Shaping a nanobody against ApaG

The nanobody covers a patch of β-strands and neighbouring loops on protein ApaG from Alteromonadaceae, a surface where exposed valines lie among acidic, basic and small polar residues.

The target sequence is: MDNVDVEVKIDIQVETGYLEQHSVEEEQQYAFYYSIRIENLSDMPLQILRRYWLITDGDGDTKEVEGEGVIGKQPRLGPNQHFEYTSSAVIPTEVGVMQGSYTLSDDQGQLYQAEIPAFRLAKPSALH

The starting nanobody is: EVQLVESGGGLVQAGGSLRLSCVASGISVADSVLAWYRQPPGNERDWVATIFGDILRYADSVKGRFTVSRDNAKNTLYLQMNSLEPEDTATYYCWDLERRIWGQGTLVTVSS

Predicted structure:
Amino acid sequence: MDNVDVEVKIDIQVETGYLEQHSVEEEQQYAFYYSIRIENLSDMPLQILRRYWLITDGDGDTKEVEGEGVIGKQPRLGPNQHFEYTSSAVIPTEVGVMQGSYTLSDDQGQLYQAEIPAFRLAKPSALH
Amino acid sequence: EVQLVESGGGLVQAGGSLRLSCVASGISVADSVLAWYRQPPGNERDWVATIFGDILRYADSVKGRFTVSRDNAKNTLYLQMNSLEPEDTATYYCWDLERRIWGQGTLVTVSS
Repeated sequence: MDNVDVEVKIDIQVETGYLEQHSVEEEQQYAFYYSIRIENLSDMPLQILRRYWLITDGDGDTKEVEGEGVIGKQPRLGPNQHFEYTSSAVIPTEVGVMQGSYTLSDDQGQLYQAEIPAFRLAKPSALH
Repeated sequence: EVQLVESGGGLVQAGGSLRLSCVASGISVADSVLAWYRQPPGNERDWVATIFGDILRYADSVKGRFTVSRDNAKNTLYLQMNSLEPEDTATYYCWDLERRIWGQGTLVTVSS
């Protein structure tokens, strides 16, 4: 009798945009929103416990953000359920890249990592 | 498969110039956030410059001496290095920020 393999499948989709109204460009504060849709494609429930972000700006400087939950919540996603949320980031340059991961738990307390593929934060060009 | 290949390194006298190339495949340099980094012997990689669209940023140590440009038709990123100093001796890498892909590097040695 072979061991039962548990496969965790999480789909993550990201949309971003520049927040001109929340930016203070003369102070090198460029604000962006990121909207994330997380879908549990596994055949077991999973709860989002923690987030990790690595943010790289256009000057090559990095910042790490780590914490419990997402927007103050730890959503529990059954099979084929999703959660959507929007948050923001401020970087000192007009362009940067975010990447990271979520830590998830099954009902038995086993932990899994779901990678968030890198995505850009970029101010629209004025010379379109 | 994404690949970045640097070339153009070599030995140059202080005060001289070199132009480095980074030929990309599997991505478009026109639509990518790309950077130059350098690793001096025995040291960590240091950021040199970033390019995305019309956004150009340079490390303070190279401002006024180094210029980043690209040729979209050749899918190639360039680093023009002028007024080279011995402190510029390093292996130079191009880097795709989103895909986290490094090139193999090209060695620049600046003799005094």

All structures and binding effects here are computed, and none has been measured in a laboratory. Numbering runs sequentially along each chain, without an antibody scheme. Mutations are always in the binder, and each design is compared with its parent, the best design so far.

Can I order D31N without worrying about losing binding? Yes, predicted binding holds steady, though the parent stays. In CDR1, D31 makes a backbone hydrogen bond and a salt bridge to target R120. Asparagine keeps only the hydrogen bond, suggesting that this salt bridge adds little.

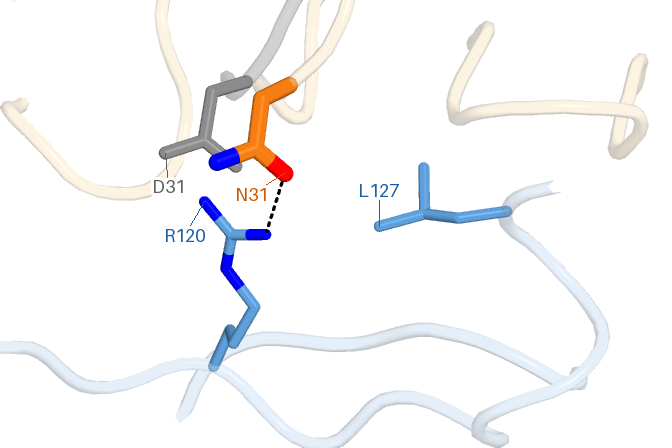
D31N is shown with the old side chain gray, the new one orange, and target R120 and L127 blue. Only one of the repeated predictions is pictured each time, with dashes for its possible hydrogen bonds; the discussion ignores those that don't recur across predictions.

Is binding diminished in the F52V variant? Yes, predicted binding falls sharply, and the mutation is dropped. F52 in CDR2 rests against target V95, R120 and A122, while the valine design has no reliable bound arrangement. A short branched side chain probably cannot span the surface that the ring covers.

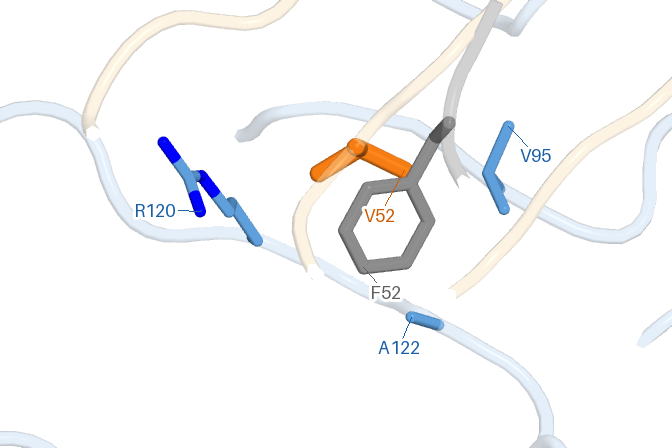
F52V is shown beside target V95, R120 and A122.

Does L97A push affinity up or down? Down, by prediction, so leucine stays. Either residue at this CDR3 position touches target V97, but with alanine the binder's E98 loses its own contact with that valine. The smaller side chain probably leaves the loop less snugly seated.

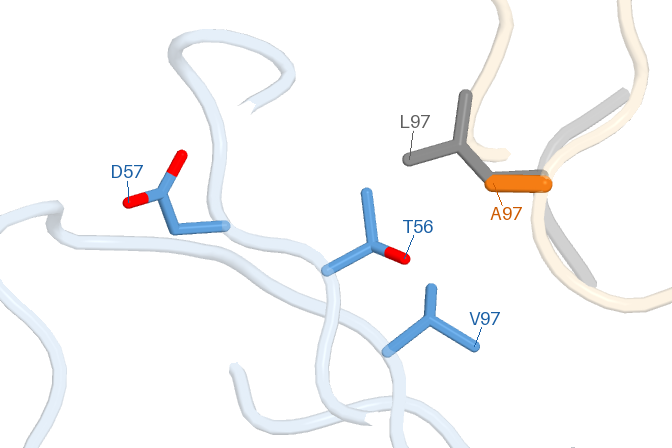
L97A is shown beside target T56, D57 and V97.

Would R57Y help or hurt the interaction? It is expected to hurt and is set aside. R57 in CDR2 lies against target G58, D59 and T93 and forms salt bridges with D59 and E94. Tyrosine keeps the T93 contact and hydrogen bonds to the backbone of E94, while binder E98 stops packing against target R120. A neutral ring seems a poor exchange for an arginine between two acids.

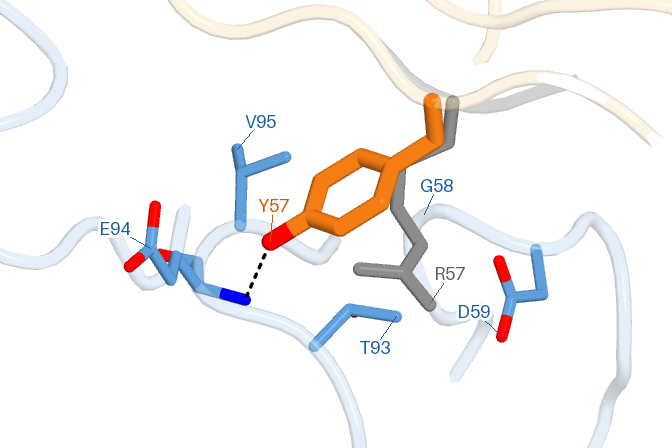
R57Y is shown with target G58, D59, T93, E94 and V95.

Does F52Y/G53E weaken or strengthen the association? It strengthens the modelled association and becomes the parent. In CDR2, tyrosine preserves the ring's contacts with target V95, R120 and A122 and adds a hydrogen bond to R120. Position 53, which has no lasting contact as glycine, now hydrogen bonds to target S125. Either addition could account for the gain.

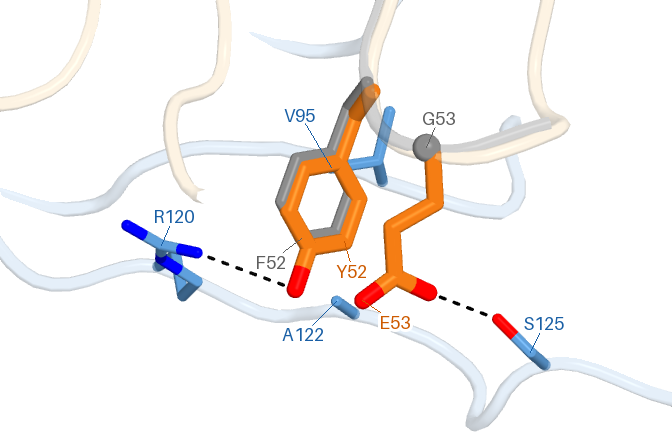
F52Y/G53E is shown with target V95, R120, A122 and S125.

Can I order R57W/L97F and expect to keep binding? No, a large loss is predicted, and the parent stands. No dependable complex emerges to replace the one in which R57 pairs with target D59 and E94 and L97 touches target V97. Lost charge or the bulk of either ring could be responsible.

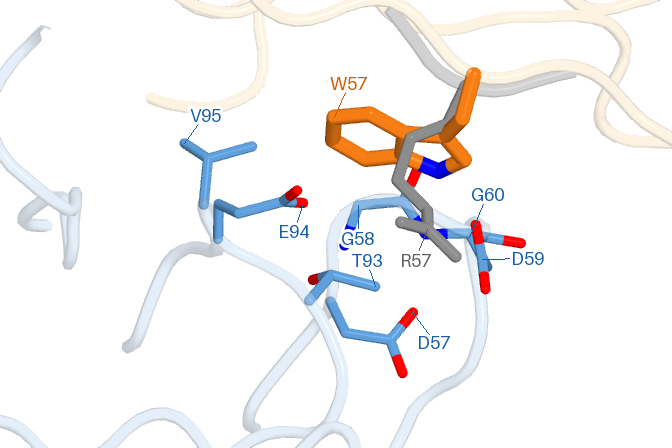
R57W is overlaid on the parent's pose near target G58, D59, T93 and E94.

Is binding diminished in D31G/R57L? Yes, it is predicted to be greatly diminished, so neither mutation is kept. The variant cannot be placed on the target with confidence. Leucine cannot reproduce the salt bridges of R57, and glycine may loosen CDR1 where its backbone bonds to target R120, but the two effects cannot be separated.

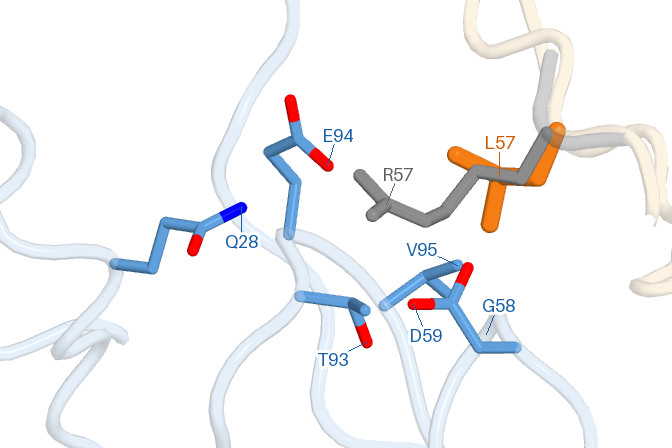
R57L is overlaid on the parent's pose near target D59, T93, E94 and V95.

Which way does Y52F/R57Q move affinity? Far down in the prediction, with no settled binding geometry, and the parent remains. Phenylalanine lacks the hydroxyl for bonding to target R120, and glutamine offers no charge to target D59 and E94. Since the starting design is modelled in place with F52, suspicion falls mainly on R57Q.

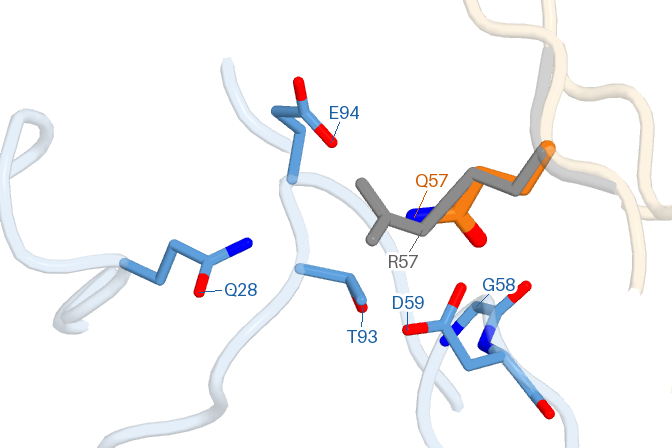
R57Q is overlaid on the parent's pose near target Q28, G58, D59, T93 and E94.

Would S32D/R57Q help or hurt? It is predicted to hurt badly and is discarded. In the parent, S32 of CDR1 only grazes target R120. Aspartate might seem a good partner for that arginine, but the variant finds no convincing position. Whatever it contributes, it does not appear to offset removing the charge of binder R57.

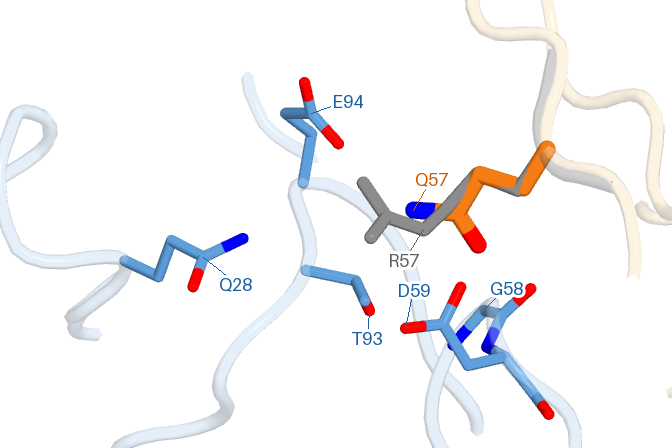
R57Q from this pair is laid onto the parent's pose beside target G58, D59, T93 and E94.

Does S32G/Y52A weaken or strengthen the association? It greatly weakens the computed association, leaving the parent in place. Position 32 still just brushes target R120. Alanine at 52 retains target V95 but gives up A122 and both the packing and the hydrogen bond with R120. Losing the ring is the likelier cause, and a new contact between binder D54 and target L127 does not compensate.

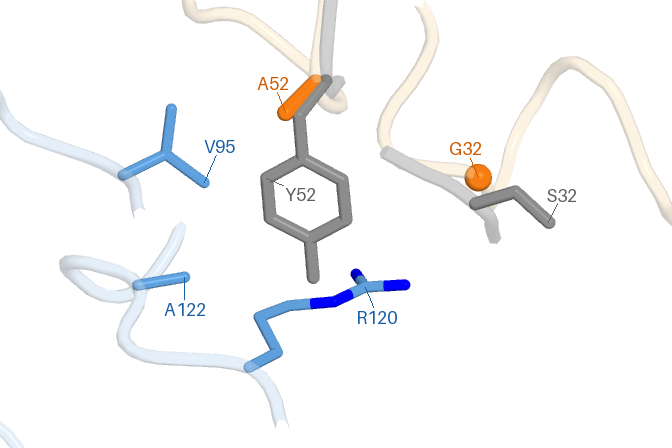
S32G/Y52A is shown with target V95, R120 and A122.

Is R57K/R100F safe to order if I want to preserve binding? No, binding is expected to drop steeply, so both mutations are left behind. The parent's R100, in CDR3, lies against target Q99, but the variant yields no trustworthy complex to compare. Lysine keeps the charge at 57, yet may not bridge two acids as arginine's broad guanidinium group does. The phenylalanine could also be at fault.

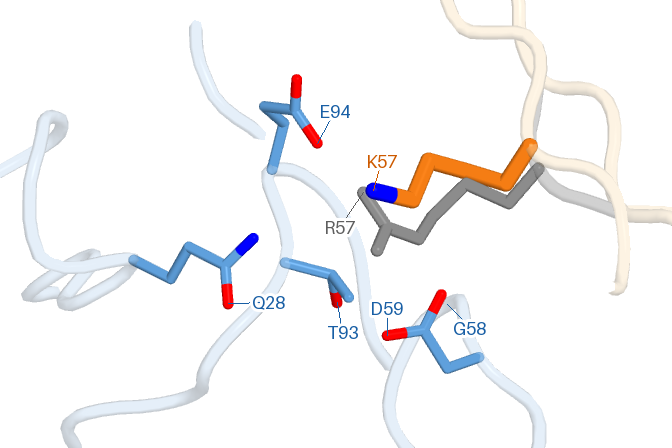
R57K is shown with target Q28, G58, D59, T93 and E94.

Is binding diminished in the E98R variant? Yes, severely so in the prediction, and the parent is retained. E98 in CDR3 lies against target R120 and forms a salt bridge with it. The arginine design has no well-defined placement, plausibly because it would bring two positive charges together.

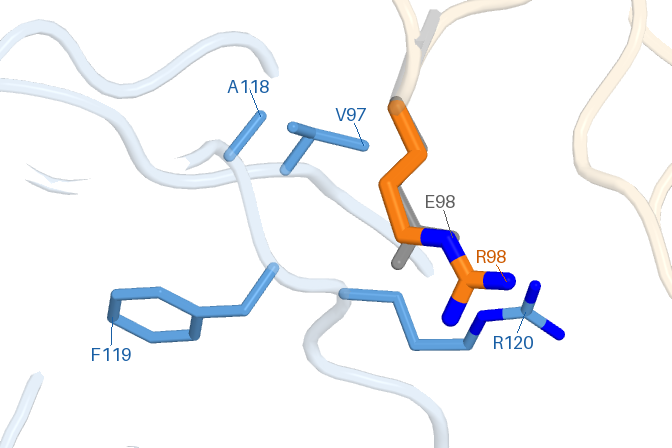
E98R is overlaid on the parent's pose near target V97, A118, F119 and R120.

Would you expect V33L/Y52F to push affinity up or down? Neither direction is predicted, and the parent carries on. V33 in CDR1 touches target V95 and R120, whereas leucine touches only V95. Phenylalanine keeps the packing at 52 without the hydrogen bond to R120. Unless leucine masks a loss, the ring appears to matter more than its hydroxyl.

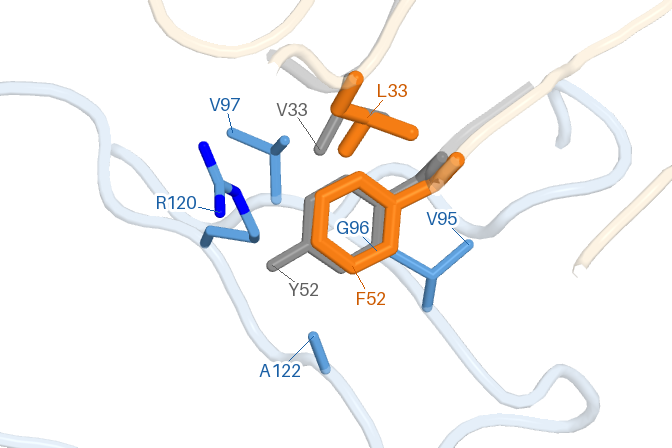
V33L/Y52F is shown with target V95, G96, V97, R120 and A122.

Would L97M help or hurt the interaction? It is predicted to help, and this design becomes the parent. Leucine contacts only target V97, while methionine also reaches T56 and G96, and binder W95 gains a contact with T56. The longer, flexible side chain probably settles more fully across the strands.

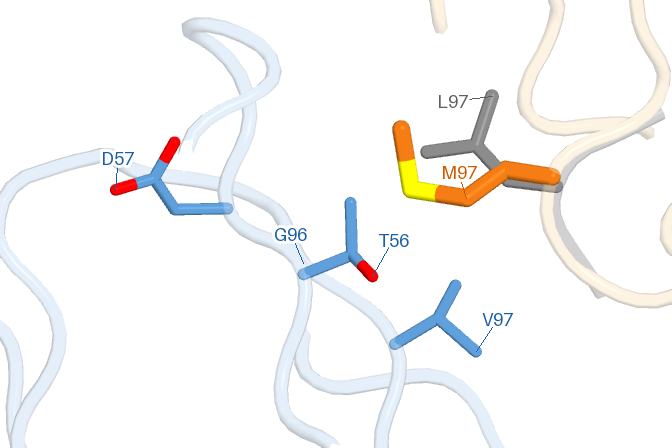
L97M is shown with target T56, D57, G96 and V97.

Does L56I weaken or strengthen the association? It does neither in the model and is not adopted. Although position 56 is in CDR2, neither side chain makes a lasting contact with the target, which probably explains the indifference.

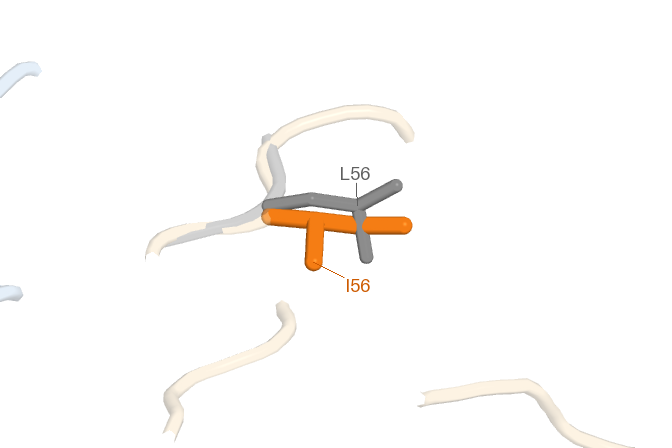
L56I is shown with no target residue close enough to draw.

Can I order S32A/M97L without risking binding? No, predicted binding drops, so the parent holds. Position 32 remains in glancing contact with target R120. Leucine at 97 retreats to target V97 alone, binder W95 loses target T56, and binder R99 comes near the like charge of R120. Undoing the methionine's packing is the simplest explanation, though S32A may contribute.

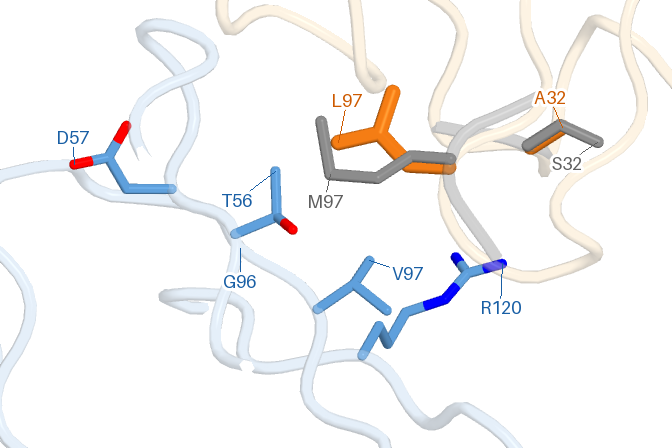
S32A/M97L is shown with target T56, D57, G96, V97 and R120.

Is binding diminished in V33I/E98L? No, predicted binding is enhanced, making this the parent. Isoleucine at 33 keeps the contacts with target V95 and R120. Leucine at 98 gives up the packing and salt bridge with R120, keeps target V97, and gains A118 and F119. Nonpolar packing may be worth more here than a charge pair, although neither mutation is tested alone.

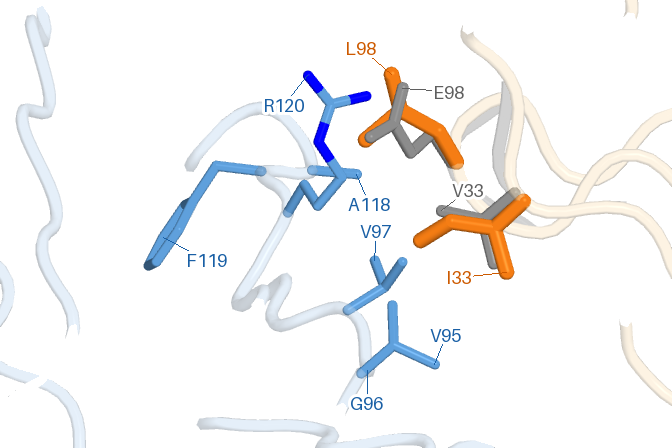
V33I/E98L is shown with target V95, V97, A118, F119 and R120.

Does R57T push affinity up or down? Predicted affinity goes far down, and arginine stays. With this mutation alone, the binder loses any confident placement. Threonine is short and neutral, so it presumably replaces neither the salt bridges to target D59 and E94 nor the packing along G58, D59 and T93.

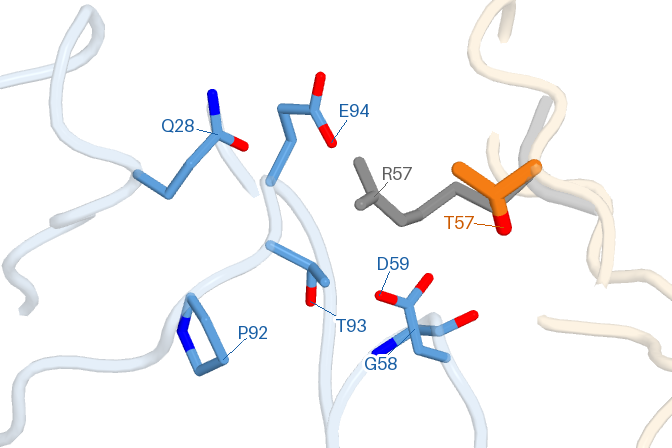
R57T is overlaid on the parent's pose near target G58, D59, P92, T93 and E94.

The best design overall carries V33I/F52Y/G53E/L97M/E98L. It is predicted to bind far better than the starting nanobody, and its interface is modelled with confidence.

Its sequence is: EVQLVESGGGLVQAGGSLRLSCVASGISVADSILAWYRQPPGNERDWVATIYEDILRYADSVKGRFTVSRDNAKNTLYLQMNSLEPEDTATYYCWDMLRRIWGQGTLVTVSS

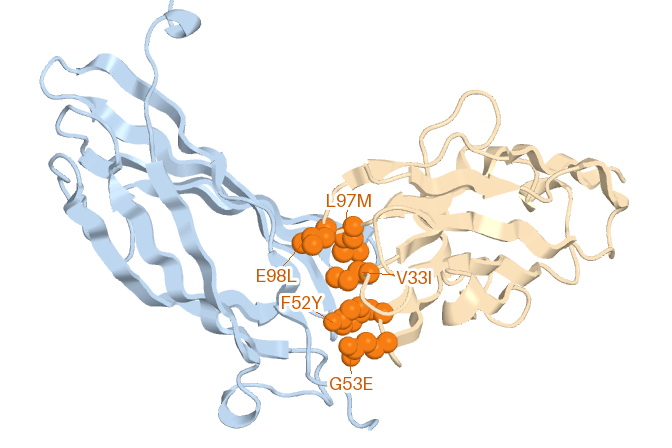
The whole final complex is shown with the target pale blue, the binder pale orange, and side chains that differ from the start as orange spheres.

Against this face of ApaG, the predictions favor two anchors in CDR2. One is arginine at binder position 57, pairing with target D59 and E94, and every design that replaces it fares worse. The other is an aromatic ring at 52, spanning target V95, R120 and A122. Tyrosine there is favored together with E53, although the latter's hydrogen bond to target S125 is not among the final contacts.

Over the strands, the predictions favor nonpolar side chains with enough reach. Binder M97 covers target T56, G96 and V97, while L98 meets V97, A118 and F119, accompanied by I33 against V95 and R120. Binder W47, T50 and I55 also contact the target but go untested, and positions 31 and 56 tolerate the conservative mutations tried. The changes to avoid, on these predictions, are replacing R57, shrinking 52 or 97, and putting a positive charge at 98 beside target R120.